Client: An arginine on one of the target's helices sits against both an acidic and a basic side chain of my nanobody. The target is a bacterial RelE/ParE family toxin from a type II toxin-antitoxin system.

Its sequence is MTIALSPQARQDLRQLYQQIAQDDPEAADRVLARTVEVIGMLASGGVEGREVHLADGRQVRTWPVPPYRIYYRKTAEVFQVVRVYHQARRSIER

The starting nanobody is EVQLVESGGGLVQAGGSLRLSCVASGITISNRILAWYRQPPGNERDWVATIYYSFTIEADSVKGRFTVSRDNAKNTLYLQMNSLEPEDTATYYCWDHPKKIWGQGTLVTVSS

Predicted starting complex, target first:
């Protein structure tokens, strides 16, 4: 199983780090590492997030890493992170 | 005892390349979240890149220029730095997230 990040998910992770690090670099390190840990857990296949539809019509699964949520798709060969999105922002789910 | 030892720093001209190494002992790196950070002179430490299994991500400031990788057989983490700029001047540290351990650092100086 290969873990892939969409271009937007890559930018989401960079922004997650930058936004937190402005005030608390140690917290930024912890949140980034926790998010990466959860991505790995989901890719391993032991648990599955709930299915949702994004506002753009894509069907994905989601899992919380407060204050963020991971949105992802999974095939037999690829686990793709679609978004890593802050829960306080306007929802991207239908 | 867990130790991380960085090496490969030095003086390089702008546009040049360097490869940093971080040799780990006391842990096996293959399934750990590992990262590179850097501290520019007189400034706070910045995140550079993270690796977990085959998953890698680099900060905006270095994407497309720096690549993080590892050799599990050598228990070593690498940072390939290309197209170096004077703003890349910093002490570079590797970091093991599970143990919360920093290395000693290796200095990279990029001259114009």
């Amino acid at each position: 199983m290969t873990i892939a990040l969409s271009p937007q998910a890559r930018q989401d992770l960079r922004q997650l780090y930058q936004q937190i690090a402005q005030d608390d670099p140690e917290a930024a390190d912890r949140v980034l590492a926790r998010t990466v840990e959860v991505i790995g857990m989901l890719a391993s296949g032991g648990v599955e997030g709930r299915e949702v539809h994004l506002a753009d019509g894509r069907q994905v699964r989601t899992w919380p890493v407060p204050p963020y949520r991971i949105y992802y798709r999974k095939t037999a060969e690829v686990f793709q992170v679609v978004r890593v999105y802050h829960q306080a922002r306007r929802s991207i789910e239908r | 005892e867990v130790q991380l030892v960085e090496s490969g720093g030095g003086l390089v001209q702008a546009g040049g390349s360097l490869r940093l190494s971080c040799v780990a002992s006391g842990i096996t790196i293959s399934n750990r979240i590992l990262a590179w950070y850097r501290q520019p002179p007189g400034n706070e430490r910045d995140w550079v890149a993270t690796i977990y299994y085959s998953f890698t991500i680099e900060a905006d400031s270095v994407k497309g220029r720096f690549t993080v990788s590892r050799d599990n057989a050598k228990n070593t983490l690498y940072l390939q730095m290309n197209s170096l700029e004077p703003e890349d001047t910093a002490t570079y540290y590797c970091w093991d997230h599970p143990k919360k351990i920093w290395g000693q650092g290796t200095l990279v100086t990029v001259s114009s």

Consultant: That is target Arg14, which forms a salt bridge with nanobody Asp60 and lies near Lys63, numbering each chain sequentially. The site is mostly helical, with a strand running through target Ile3 and Leu5. All structures and binding effects here are computed, not measured.

Client: The first round changes the nanobody's isoleucine 33 to methionine in CDR1 and tyrosine 52 to tryptophan in CDR2. What happens?

Consultant: Predicted affinity is far lower, with no reliable pose. Both original residues touch target Val36, where longer or bulkier replacements may not fit.

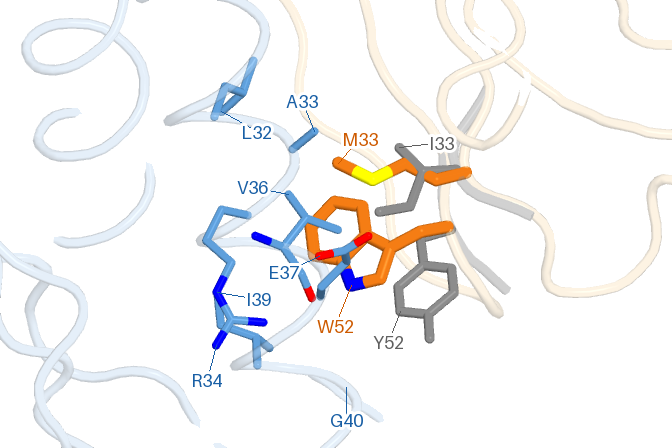
Met33 and Trp52 overlaid on the earlier pose near target Val36 and Glu37, with old side chains gray, new ones orange and target residues blue. The close-ups each come from a single predicted structure, whose polar contacts are dashed; the text goes by what most predictions agree on, which may be fewer bonds.

Client: What about tyrosine 52 to tryptophan, serine 54 to leucine, phenylalanine 55 to tyrosine and glutamate 58 to threonine?

Consultant: Again, much lower predicted affinity and no dependable placement. Phe55 lies against target Leu5, Leu13 and Val36, a greasy patch that may resent a hydroxyl, though any of these substitutions could be responsible.

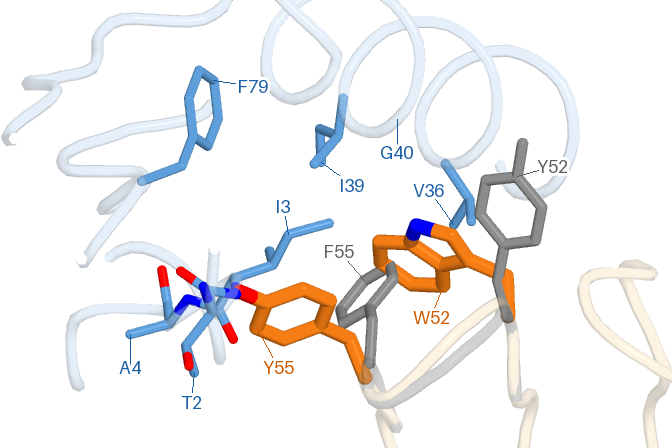
Tyr55 and Trp52 overlaid on the earlier pose near target Ile3 and Val36.

Client: Isoleucine 33 to leucine, phenylalanine 55 to proline, isoleucine 57 to lysine and, in CDR3, histidine 97 to tyrosine?

Consultant: Predicted affinity is far lower, and the pose uncertain. Proline may distort CDR2, while lysine brings positive charge where Ile57 meets target Arg10 and Arg14.

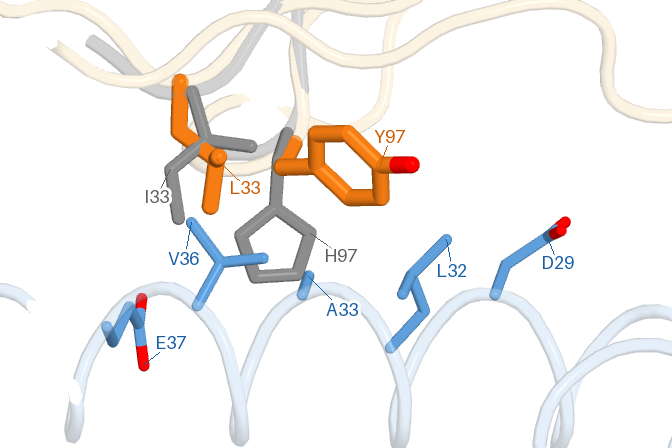
Tyr97 and Leu33 overlaid on the earlier pose near target Ala33 and Glu37.

Client: Isoleucine 33 to tyrosine, serine 54 to valine, phenylalanine 55 to alanine and isoleucine 57 to glutamate?

Consultant: This set also gives far lower predicted affinity, without a convincing complex. Alanine would leave Phe55's hydrophobic patch largely uncovered, one possible cause.

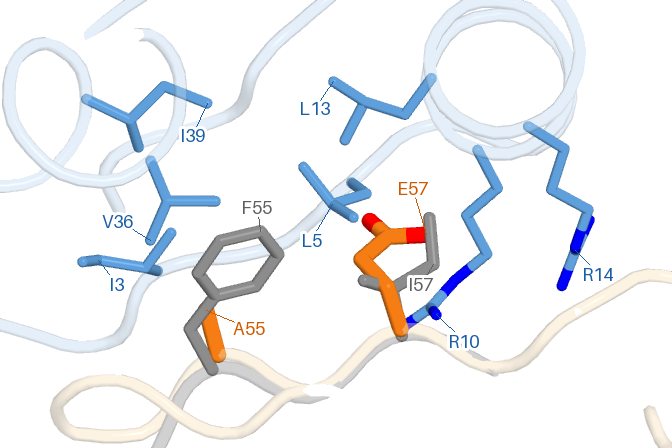
Glu57 and Ala55 overlaid on the earlier pose near target Leu5 and Arg14.

Client: Tyrosine 52 to histidine alone?

Consultant: Predicted affinity is higher, making this the best design so far. Histidine keeps the contact with target Val36. Nanobody Tyr53 now reaches target Ile3 and Gly40, and Ser54 hydrogen-bonds to that isoleucine's backbone. The smaller ring may let CDR2 settle closer.

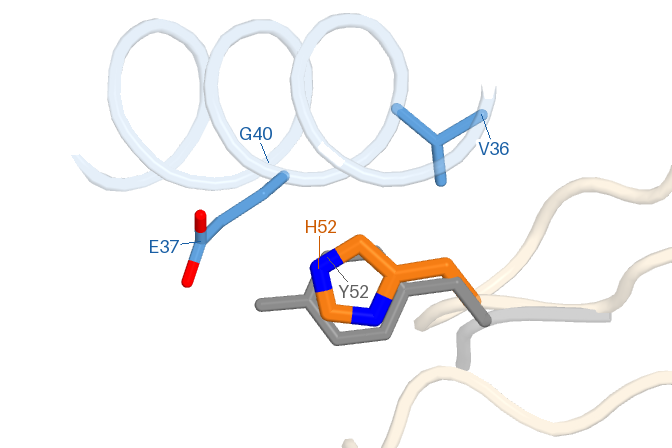
His52 beside target Val36, Glu37 and Gly40.

Client: From there, histidine 52 to leucine and isoleucine 57 to serine?

Consultant: They lower predicted affinity. The nanobody binds in a different pose, with Leu52 touching target Leu32 as well as Val36. Ser57 trades isoleucine's packing on target Arg10, Leu13 and Arg14 for contact with Tyr17 and a hydrogen bond to Gln18.

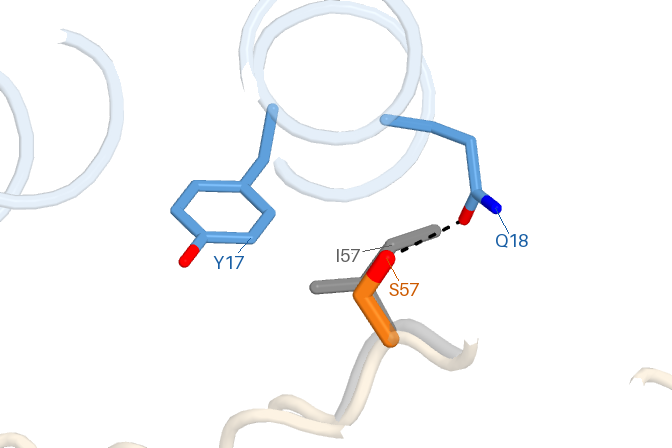
Ser57 near target Tyr17 and Gln18, with the old binder overlaid on the new pose.

Client: Tyrosine 53 to glutamine, threonine 56 to alanine, glutamate 58 to arginine and alanine 59 to isoleucine?

Consultant: Predicted affinity ends up much lower, with no trustworthy pose. Glutamine may cover target Ile3 poorly, and Arg58 puts positive charge near target Arg14.

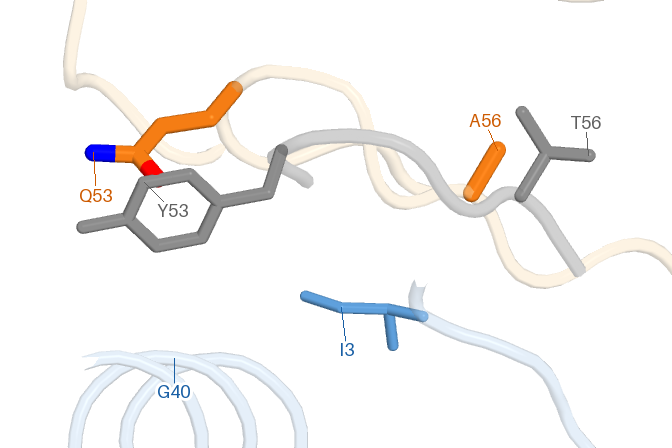
Gln53 and Ala56, with target Ile3 and Gly40.

Client: Phenylalanine 55 to glutamate and isoleucine 57 to tyrosine?

Consultant: The pair has far lower predicted affinity and cannot be placed reliably. Phe55 now nestles among target Ile3, Leu5, Val36 and Ile39, where burying a charge would probably be costly.

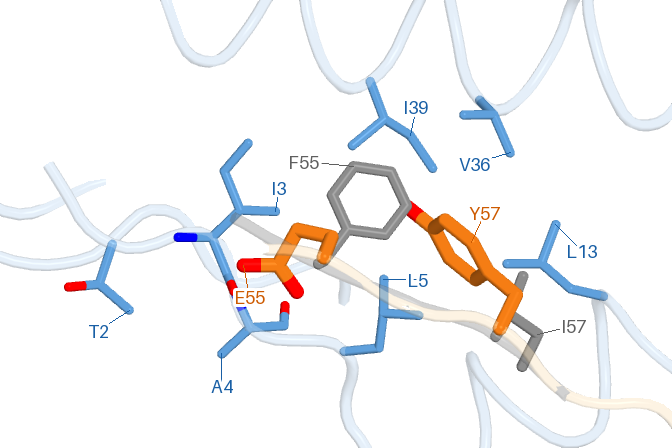
Tyr57 and Glu55 overlaid on the earlier pose near target Leu5, Leu13 and Ile39.

Client: Isoleucine 33 to tyrosine with histidine 97 to isoleucine?

Consultant: Predicted affinity is much lower, and the binding mode unclear. Ile33 rests on target Val36 and Glu37, and His97 on target Ala33. The new shapes may fit that helix badly.

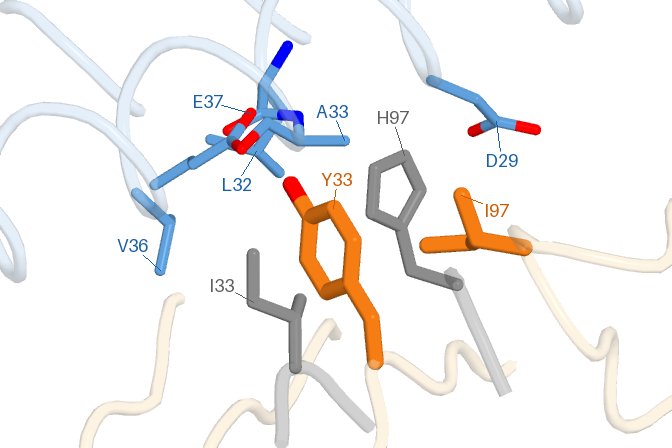
Tyr33 and Ile97 near target Ala33, Val36 and Glu37.

Client: Just threonine 56 to asparagine?

Consultant: That alone makes predicted affinity far lower. The backbone hydrogen bond to target Arg10 survives, so the contacts don't explain it. Threonine's branched side chain might help shape the loop.

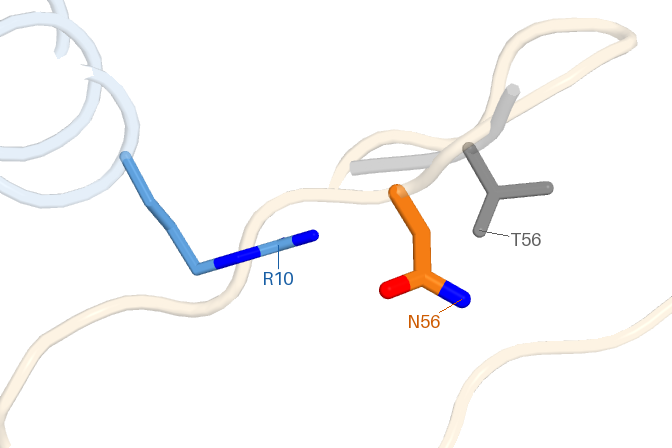
Asn56 beside target Arg10.

Client: Arginine 32 to histidine and phenylalanine 55 to methionine?

Consultant: Predicted affinity is higher, and both carry into the best design so far. Flexible, nonpolar methionine keeps phenylalanine's contacts with target Ile3, Leu5, Val36 and Ile39. Neither residue at nanobody position 32 touches the target steadily, so the source of the gain is unclear.

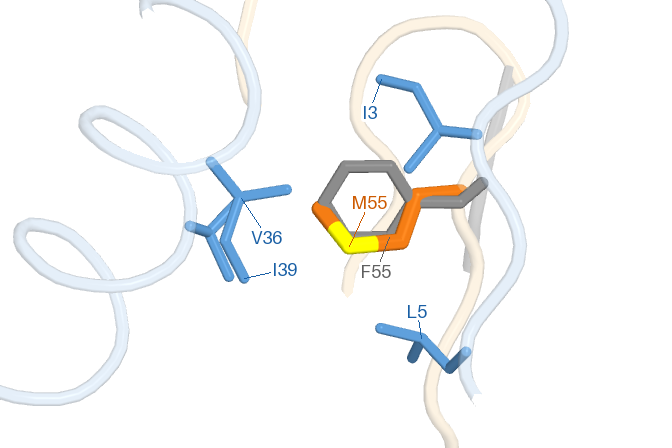
Met55 among target Ile3, Leu5, Val36 and Ile39.

Client: Histidine 52 to lysine and isoleucine 57 to tryptophan?

Consultant: Far lower predicted affinity results. Lys52 still touches target Val36, but Trp57 leaves target Arg10 and reaches Leu13 and Leu32. The pose shifts, perhaps to accommodate the large ring, and nanobody Tyr53 loses target Ile3 and Gly40.

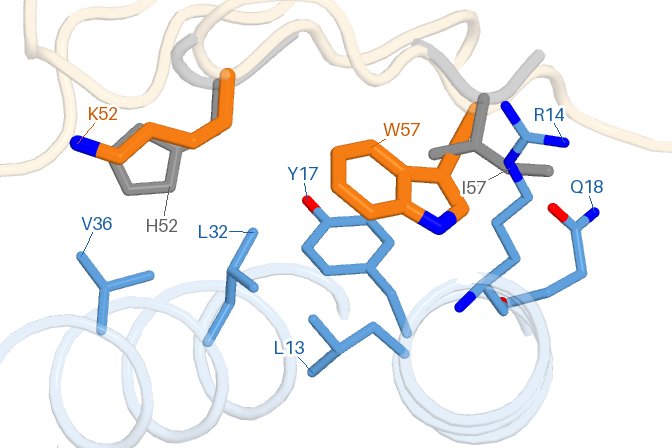
Trp57 and Lys52 near target Leu13, Leu32 and Val36, with the old binder overlaid on the new pose.

Client: Serine 54 to aspartate?

Consultant: Predicted affinity is lower. The hydrogen bond to target Ile3's backbone disappears, plausibly because aspartate cannot donate one as serine's hydroxyl can. The nanobody shifts, and its Tyr37 loses a hydrogen bond to target Asp29.

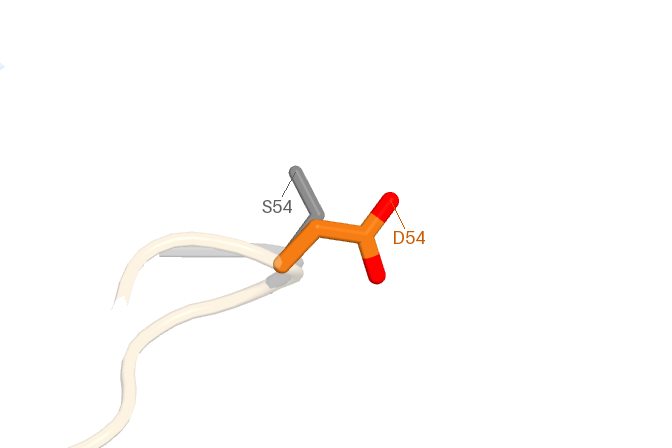
Asp54, with the old binder overlaid on the new pose and no target residue near enough to draw.

Client: Alanine 59 to tyrosine?

Consultant: It leaves predicted affinity much lower. Alanine only grazes target Arg14, whereas tyrosine presses on target Tyr17 and Gln18. Meanwhile nanobody Tyr53 loses target Gly40, suggesting that the added bulk disturbs CDR2.

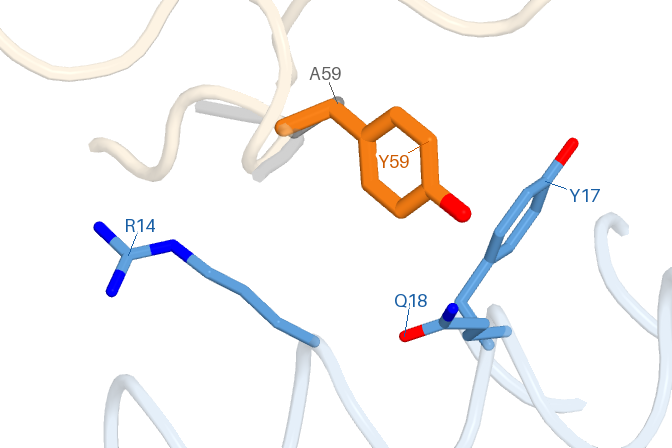
Tyr59 near target Arg14, Tyr17 and Gln18.

Client: Threonine 50 to phenylalanine and methionine 55 to tyrosine?

Consultant: Predicted affinity is far lower. Phe50 extends from target Val36 to Leu32 and Ala33, and Tyr55 hydrogen-bonds to that valine's backbone but loses target Leu5. Nanobody Tyr53 and Ser54 both let go of target Ile3, so the rings may wedge the loop away.

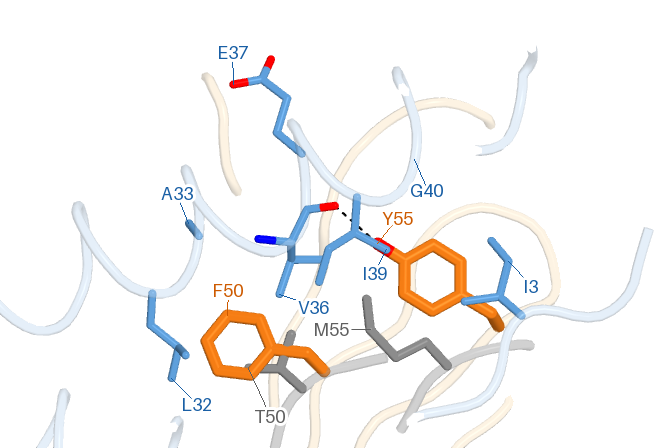
Tyr55 and Phe50 near target Ile3, Leu32 and Val36.

Client: Methionine 55 to leucine?

Consultant: Predicted affinity is essentially unchanged, so methionine stays. Leucine, similarly sized and nonpolar, covers the same target Ile3, Leu5, Val36 and Ile39.

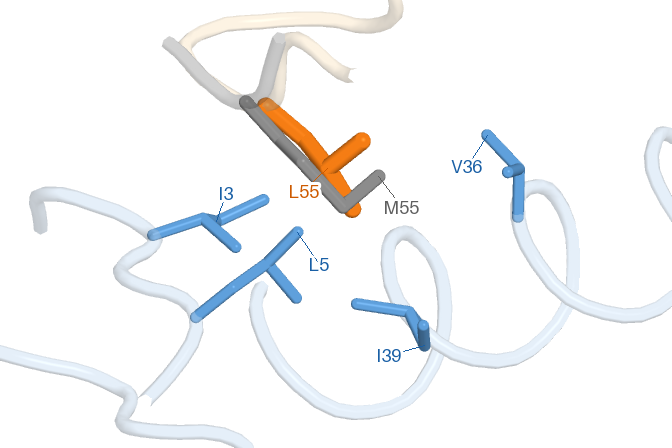
Leu55 among target Ile3, Leu5, Val36 and Ile39.

Client: Isoleucine 57 to aspartate and glutamate 58 to glutamine?

Consultant: Together they give much lower predicted affinity and no credible pose. Acid near target Arg10 and Arg14 sounds attractive, but isoleucine's packing against them may matter more. Glu58 bonds to target Arg14 through its backbone, which glutamine could also do.

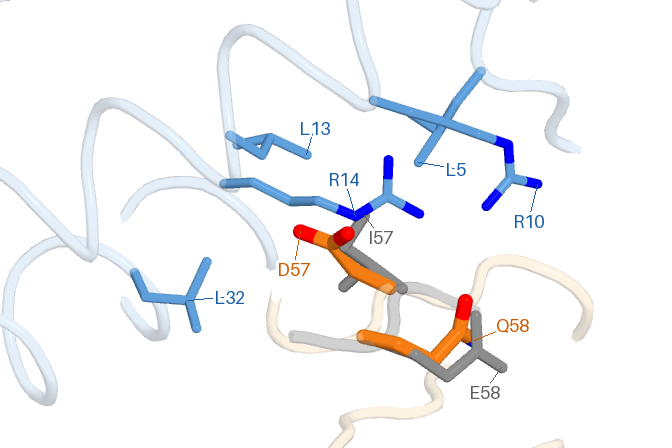
Asp57 and Gln58 overlaid on the earlier pose near target Arg10 and Arg14.

Client: Tyrosine 53 to leucine, methionine 55 to leucine, histidine 97 to tyrosine and lysine 100 to tyrosine?

Consultant: Predicted affinity is higher, and all are kept. The leucines preserve their predecessors' contacts. Tyr97 retains target Ala33 and adds packing and a hydrogen bond with Glu37. Tyr100 lies against target Arg30, whereas lysine made no steady contact. Those CDR3 additions may explain the gain, but neither is tested alone.

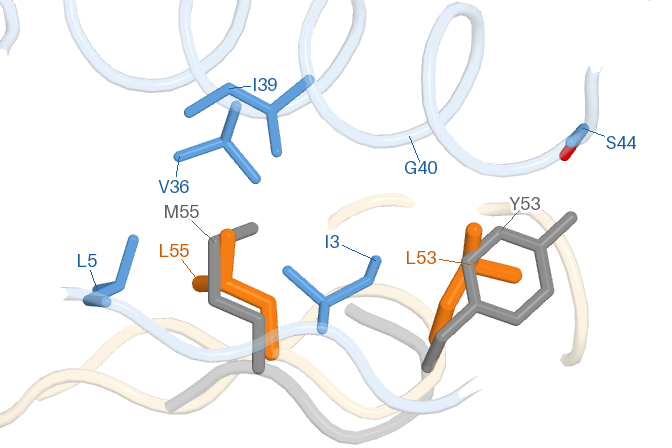
Leu55 and Leu53 near target Ile3, Val36, Ile39 and Gly40.

Client: Which design is best overall?

Consultant: That one, with far higher predicted affinity than the start and a confidently modelled interface. It carries His32, His52, Leu53, Leu55, Tyr97 and Tyr100.

Its sequence is EVQLVESGGGLVQAGGSLRLSCVASGITISNHILAWYRQPPGNERDWVATIHLSLTIEADSVKGRFTVSRDNAKNTLYLQMNSLEPEDTATYYCWDYPKYIWGQGTLVTVSS

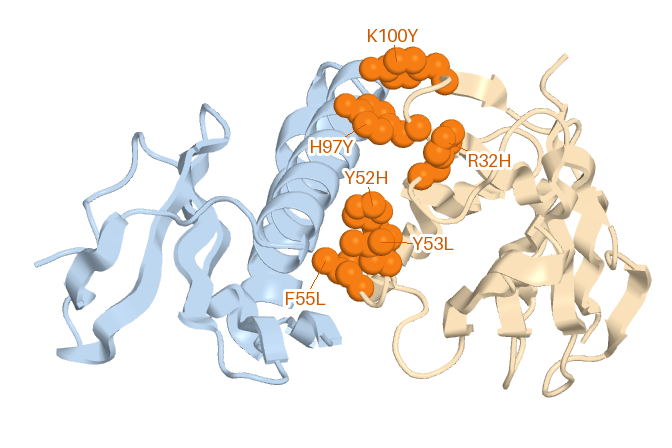
The final complex, with the target pale blue, the nanobody pale orange and side chains that differ from the start as orange spheres.

Client: So what does this target want?

Consultant: The predictions favor a snug CDR2. Nanobody position 55 suits leucine or methionine against target Ile3, Leu5, Val36 and Ile39. Around it, they favor compact His52, hydrophobic packing at 53, Ser54's hydroxyl, Thr56, nonpolar Ile57 and small Ala59.

Nanobody Glu58's backbone and Asp60's charge hold target Arg14, while framework Tyr37 and Arg45 engage target Asp29, and Trp47 covers target Tyr17 and Leu32. Ile33 and the CDR3 tyrosines line the helix from target Arg30 to Glu37.

They argue against aspartate at nanobody position 54, asparagine at 56 and tyrosine at 59. Charge at 55 or 57 and large rings at 50 or 52 also look unfavorable, though those appear only alongside other substitutions.